A nanobody against a DUF4258 domain protein

The target was a DUF4258 domain-containing protein from Actinomycetota, and the sequence used may be just one domain of it.

Target sequence: MTADYNFTVAGLRRVLSRDLSPAAVWQVLGSDRRVIRRADPYVLVIGISDTGDYLAVLVQPAGEDDGEDLGWDVVDARPLDEQEREAFNKITGRTP

The site centered on target strands bearing R37, A39, Y42, L44, L58, D76 and R78, with a turn at D40 and P41. Helices flanked it, one supplying R14 and R18, another Q83, E84 and A87. The binder was a nanobody of 112 residues.

Starting design: EVQLVESGGGLVQAGGSLRLSCVASGINNSISPMAWYRQPPGNERDWVATIFDEITSYADSVKGRFTVSRDNAKNTLYLQMNSLEPEDTATYYCWDTLFEIWGQGTLVTVSS

Backbone model:
């Protein structure tokens, strides 16, 4: 997978409607401490932004052009609730 | 603890309909993708449908016939199955991606 991410129009609208920063989404997607889950046909990327916000970011392949990957589209992102943050910390071995 | 319990399976004639339910406990207002998978007799578990908030996706073999939905107030995931075919015969499982848990499964048998 290339490191190229772009928002879909609908994805950007969803992120902004939740008062989330696109910068926080990029930070999660680039994080070394992210959790990646297959959620066919999507991929779920879960991580913590530079300001400490836990986010779940839903991405899909952007497709191919003549056999070349076009990277990934960000279709949604959401904050984790308390229970989900606890699960993430347990999965990653983080302690408060 | 987090648990998923499927129900609604049974015997149905080809062309018929069933509605499967998956009740989650120990999860409040889950935002993780949830999905339905199925395992036909003697085969591997195959993906059927995924839901994340208002986003839904389906395997090609069920598009137009199956609908996944969620009632957050009841913490329940649904799979509405219409125009059932004998090839839909399988044990159906719900799956929560974040917690990585399966339900126990519910058997659907479609007779010709």
């Amino acid at each position: 997978m290339t490191a190229d991410y772009n928002f879909t129009v609908a994805g950007l609208r969803r992120v902004l409607s939740r008062d989330l920063s696109p910068a926080a989404v990029w930070q999660v997607l680039g994080s070394d401490r992210r959790v990646i889950r297959r959620a066919d046909p999507y991929v779920l990327v879960i991580g913590i932004s530079d300001t400490g916000d836990y986010l779940a970011v839903l991405v899909q392949p952007a497709g191919e052009d003549d056999g070349e990957d076009l990277g990934w589209d960000v279709v949604d992102a959401r904050p984790l609730d308390e229970q989900e943050r606890e699960a993430f910390n347990k999965i990653t071995g983080r302690t408060p | 603890e987090v648990q998923l319990v499927e129900s609604g399976g049974g015997l149905v004639q080809a062309g018929g309909s069933l509605r499967l339910s998956c009740v989650a406990s120990g999860i409040n207002n889950s935002i993780s993708p949830m999905a339905w998978y199925r395992q036909p007799p003697g085969n591997e578990r195959d993906w059927v449908a995924t839901i994340f908030d208002e986003i839904t996706s389906y395997a090609d073999s069920v598009k137009g016939r199956f609908t996944v939905s969620r009632d957050n107030a009841k913490n329940t995931l649904y799979l509405q199955m219409n125009s059932l075919e004998p090839e839909d015969t399988a044990t159906y499982y719900c799956w929560d991606t974040l917690f990585e848990i399966w339900g126990q499964g519910t058997l659907v048998t479609v007779s010709s």

All structures and binding effects described here were computed, not measured. Residues are numbered sequentially along each chain, without an antibody numbering scheme. Every substitution was in the nanobody, and each mutant was compared with the parent sequence, meaning the best design up to that point.

The first mutant was I31T, in CDR1, where isoleucine lay against target R78, L80 and E84. Predicted binding was unchanged. Threonine gave up L80 and E84 but hydrogen-bonded to R78, so polar contacts may have compensated for lost packing. The starting design remained the parent sequence.

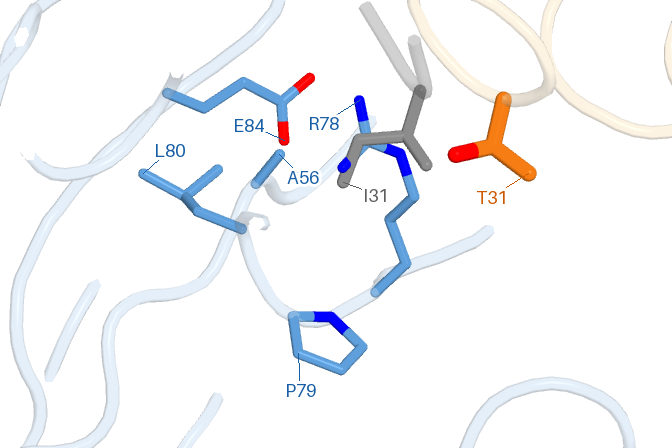
I31T near target R78, L80 and E84, with the old side chain in gray, the new one in orange and target residues in blue. Throughout, dashed lines are the polar contacts of just the one model drawn; the text goes by what most predictions agree on, which may be fewer bonds.

S57M and F99I came together. In CDR2, S57 touched target P41 and hydrogen-bonded to Y42, while F99 in CDR3 rested on the target helix at Q83 and A87. The mutant was predicted to bind far more weakly and was dropped. It had no reliable docked structure, and the loss could not be assigned to either substitution.

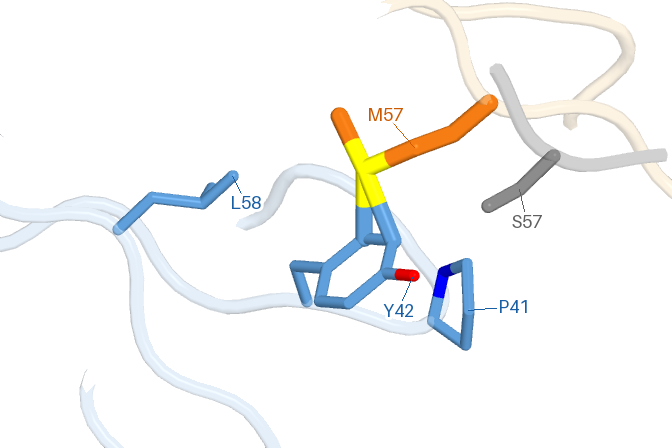
S57M with target P41, Y42 and L58.

Another pair was S30W and T50I. S30 only grazed target E84, whereas T50 in CDR2 hydrogen-bonded to the backbone of target D40. The modelled interface deteriorated, and the pair was set aside. Tryptophan found no lasting contact. Isoleucine met target Y42 but could not make the hydrogen bond, and the nanobody's W47 lost its own bond to the D40 backbone. Leaving that turn without its partners may have been the cost, though S30W could have contributed.

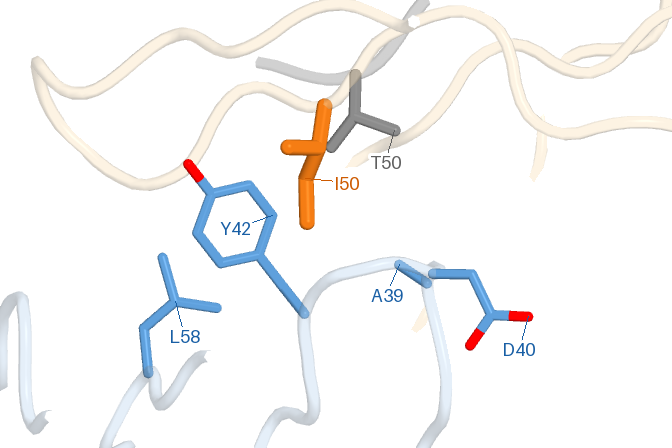
T50I beside target A39, D40 and Y42.

I55V shortened a CDR2 side chain that sat against target R14, Y42 and V75. This mutant was expected to bind about as well as the parent sequence, which was retained. Valine kept R14 and Y42 and exchanged V75 for L58 and D76, suggesting some freedom in how this patch could be covered.

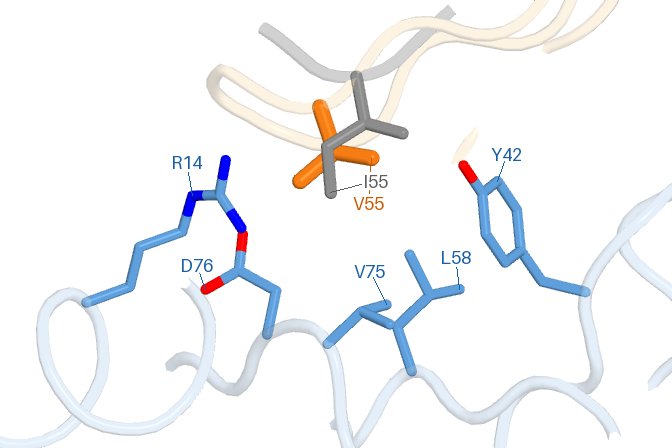
I55V among target R14, Y42, L58, V75 and D76.

D53G removed a CDR2 aspartate that formed salt bridges with target R18 and R78 while sitting near the like-charged D76. Predicted binding hardly moved, and the substitution was not kept. Glycine made no consistent contact. Perhaps repulsion from D76 and the cost of stripping water from charged groups had offset the salt bridges.

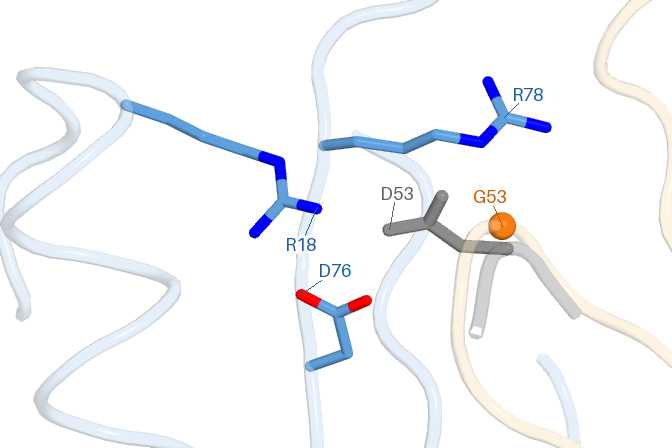
D53G with target R18, D76 and R78.

D53G was then combined with N29I, at a CDR1 position with no stable target contact. The modelled interface was no better or worse, so the parent sequence stood. Neither new residue engaged the target, consistent with the aspartate's salt bridges having added little overall.

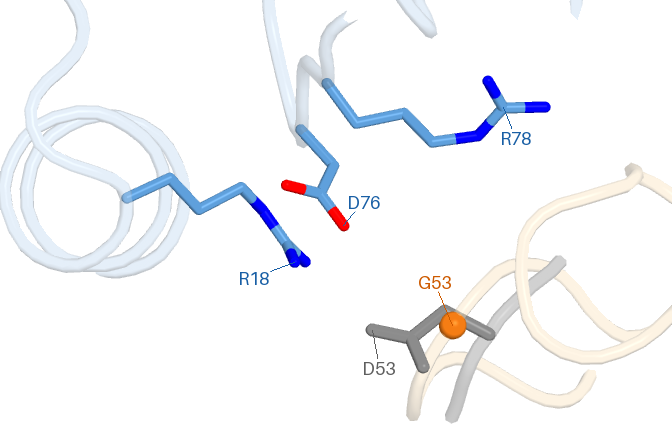
D53G in the double mutant, near target R18, D76 and R78.

S57F put an aromatic ring in place of the serine that contacted target P41 and Y42. Predicted binding was much weaker, and the mutant was discarded. No trustworthy binding position emerged. Since this substitution stood alone, position 57 was clearly sensitive, probably because a large nonpolar group crowded the turn and could not hydrogen-bond to Y42. The same might have applied to methionine earlier.

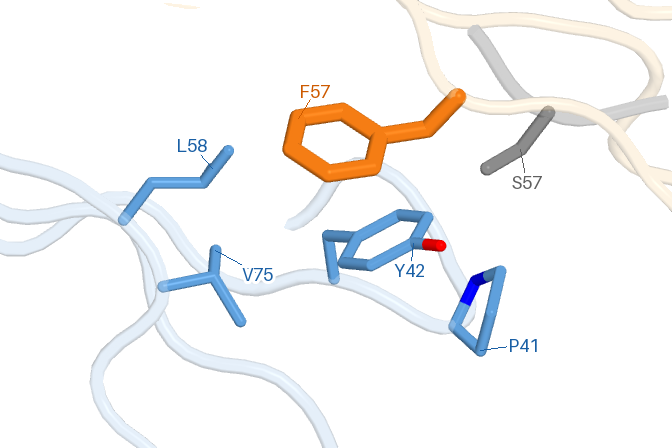
S57F beside target P41, Y42, L58 and V75.

T50N and E54Y changed the threonine bonded to the target's D40 backbone and a neighboring CDR2 glutamate that had no regular contact. The result was expected to be a weaker binder and was not carried forward. Its placement on the target was uncertain, so contacts offered no explanation, and neither substitution could be singled out.

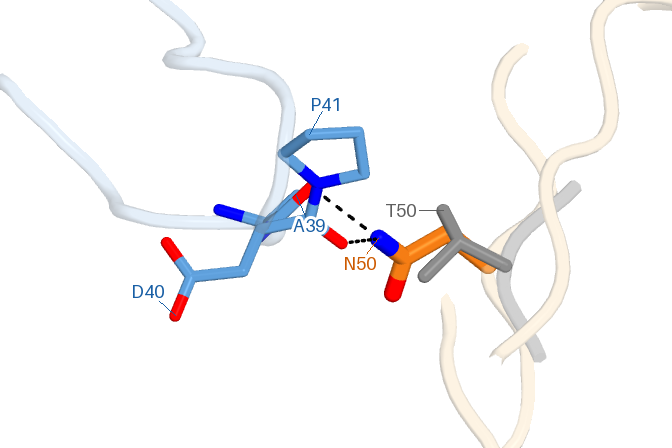
T50N near target A39, D40 and P41.

I55D introduced a charge where isoleucine had covered target R14, Y42 and V75. The mutant was predicted to bind much as the parent sequence did and did not replace it. Aspartate formed a salt bridge with R14 and touched L58, but also approached the acidic D76. As at position 53, attraction and repulsion may have balanced.

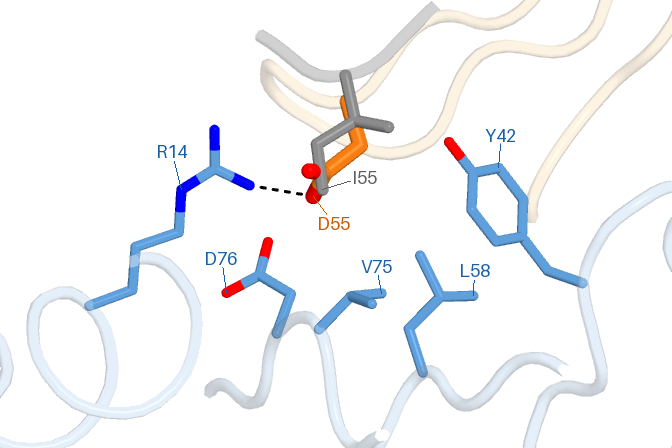
I55D among target R14, Y42, L58, V75 and D76.

S57T added a methyl group to the serine next to target P41 and Y42. Predicted binding stayed level, and serine was retained. Threonine preserved the hydrogen bond to Y42 and leaned on both target residues, so a little extra size appeared acceptable when the polar group remained.

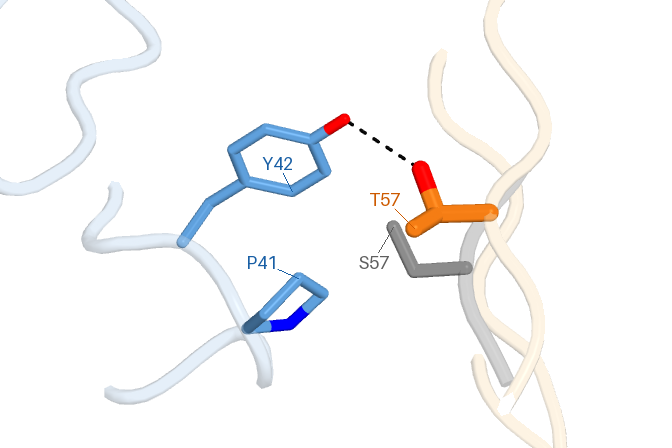
S57T with target P41 and Y42.

T50V and I55A altered both the hydrogen-bond partner of target D40 and the side chain covering R14, Y42 and V75. This mutant was predicted to bind worse and was dropped. Valine touched target A39 and Y42 but lacked threonine's hydroxyl, alanine scarcely reached R14 and L58, and the nanobody's S57 lost its bond to Y42. Either substitution could have been responsible, although every mutant that replaced T50 had now lost ground.

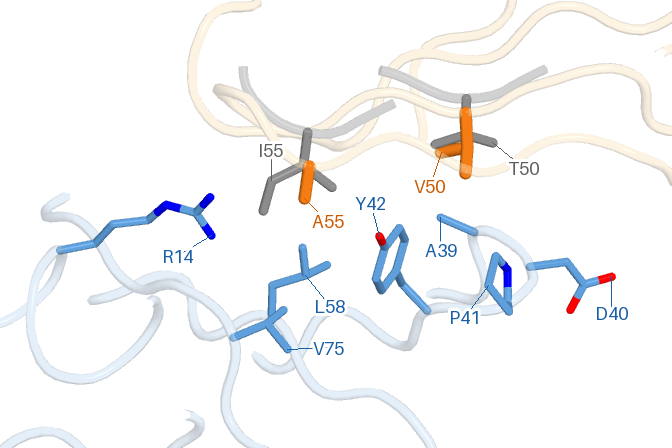
T50V and I55A with target R14, A39, D40, Y42 and L58.

L98F enlarged a CDR3 residue whose only contact was target E84. The modelled interface improved, and this mutant became the parent sequence. Phenylalanine reached target I46, L80 and A87 as well as E84, and its backbone hydrogen-bonded to R37. The ring probably filled a largely nonpolar hollow between strand and helix that leucine had left open.

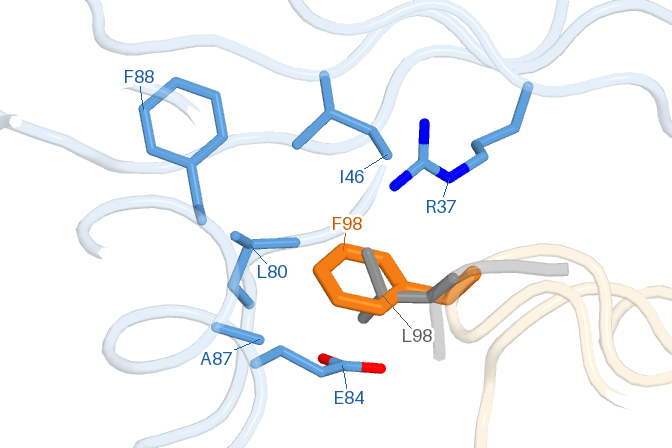
L98F among target R37, I46, L80, E84, A87 and F88.

P33D and S57N were added to that design. P33 in CDR1 lay on target A39 and L44, and S57 still contacted P41 and Y42. The mutant was predicted to bind more tightly, and both substitutions were carried forward. D33 formed a salt bridge with target R78, while N57 kept the hydrogen bond to Y42 and nestled against it and P41. The nanobody's F52 also picked up target L44, which proline had been touching. Both new residues suited their surroundings, but their shares of the gain could not be separated.

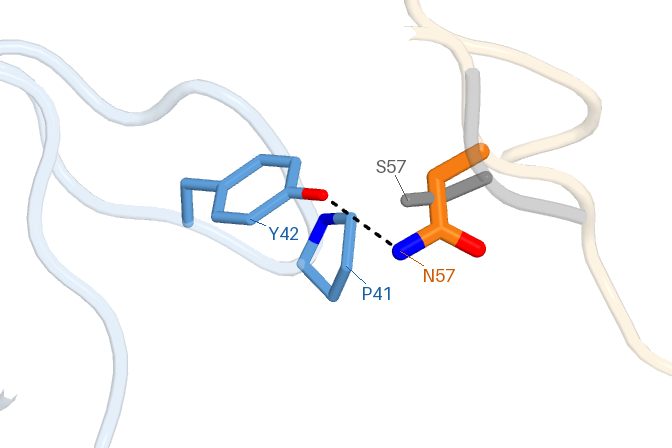
S57N next to target P41 and Y42.

T97I changed a CDR3 threonine that, in this parent sequence, touched target A39. Predicted binding was stronger, making this the new parent sequence. Isoleucine also touched just A39, so the contacts did not explain the gain. A nonpolar side chain may simply have suited the alanine's methyl group better than a hydroxyl did.

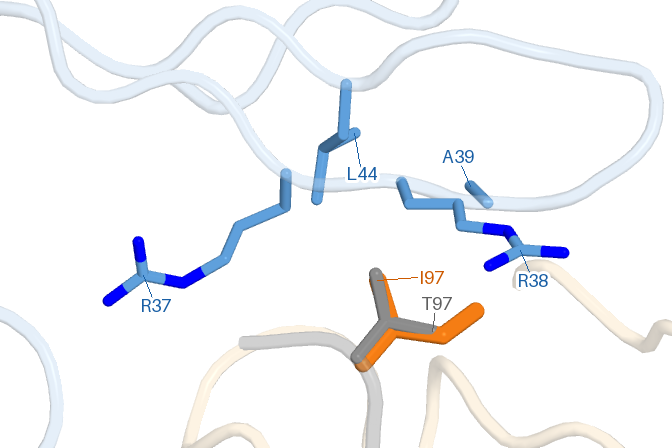
T97I near target R37, R38, A39 and L44.

D33F replaced the aspartate paired with target R78. The mutant was expected to be a weaker binder, so aspartate stayed. Phenylalanine lay against target L44, A56 and R78, but that packing apparently did not make up for the salt bridge. This suggested that charge was useful at position 33, without showing how much P33D alone had achieved.

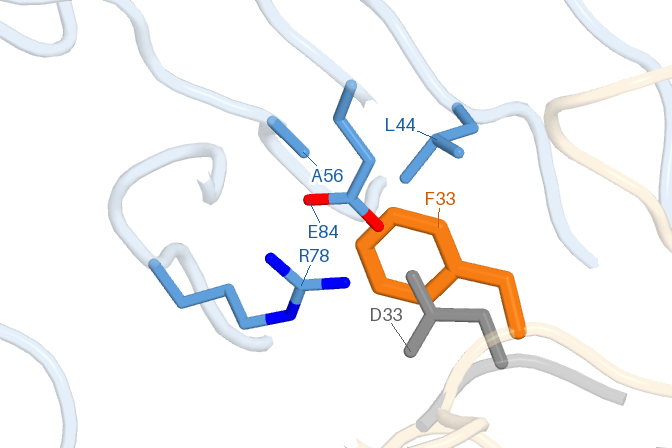
D33F among target L44, A56, R78 and E84.

N29D altered an asparagine that had by now come to touch and hydrogen-bond to target D81. Predicted binding was essentially the same, and the parent sequence was kept. Aspartate stayed against D81, with like charges close together and no hydrogen bond. The lack of a penalty suggested that this contact mattered little.

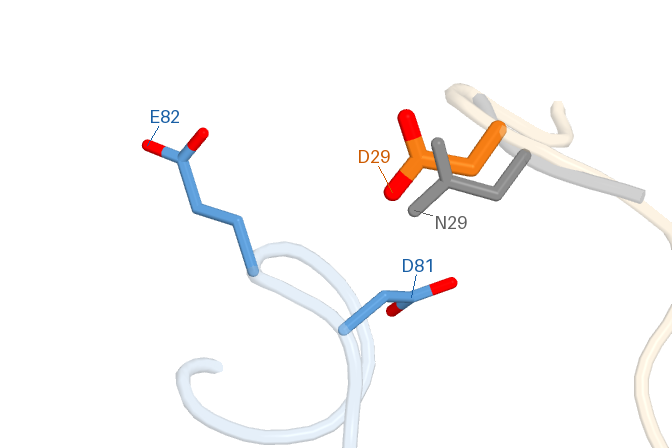
N29D beside target D81 and E82.

I97Y put a larger, aromatic residue where isoleucine met target A39. The modelled interface deteriorated sharply, and the substitution was rejected. Tyrosine touched target R38 and A39 and hydrogen-bonded to the D40 backbone, so the added contacts did not account for the result. The ring may have been too bulky to sit there without strain.

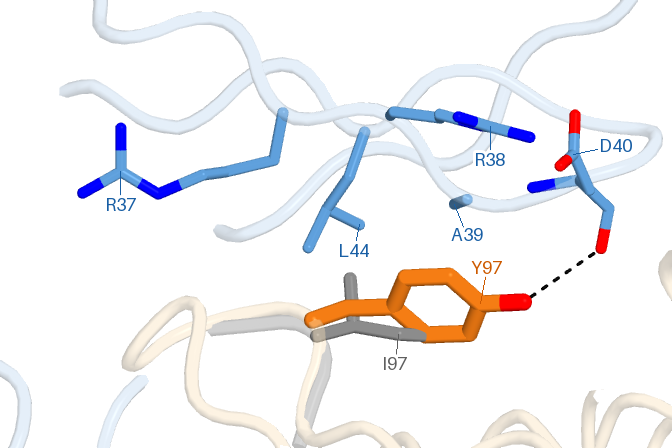
I97Y with target R37, R38, A39, D40 and L44.

The best design overall carried P33D, S57N, T97I and L98F. It was predicted to bind far better than the starting design, and its interface was modelled with confidence.

Final design: EVQLVESGGGLVQAGGSLRLSCVASGINNSISDMAWYRQPPGNERDWVATIFDEITNYADSVKGRFTVSRDNAKNTLYLQMNSLEPEDTATYYCWDIFFEIWGQGTLVTVSS

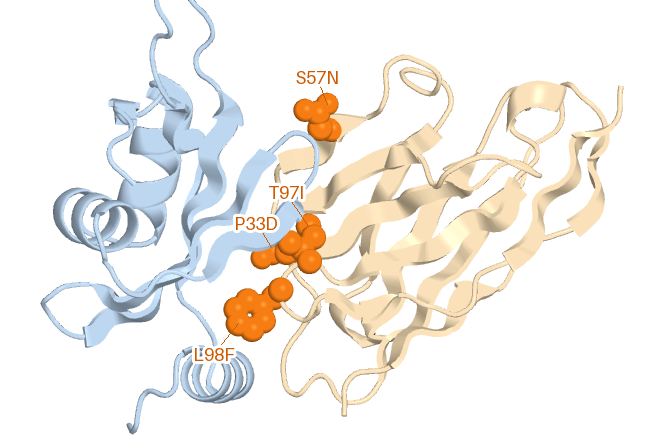
The final complex, with the target in pale blue, the nanobody in pale orange and side chains that differ from the start as orange spheres.

Against this target, the predictions favored a CDR3 with an aromatic ring at position 98, reaching target I46 and L80, and a medium-sized nonpolar residue at 97, against A39. They favored an acid at 33 to pair with target R78. At the target's turn, they favored a small polar residue at 57 that could hydrogen-bond to Y42, and keeping T50 alongside W47 to bond with the D40 backbone, although T50 was never changed alone. The nanobody's F52 on the target strands, F99 on the helix and E100 paired with target R37 also carried the modelled interface, but none was tested separately.

Nanobody positions 29, 31, 53 and 55 tolerated several changes without a predicted gain, and salt bridges made close to target D76 brought no evident benefit. The predictions argued against large side chains at 57, tyrosine at 97, and trading the acid at 33 for a hydrophobic ring.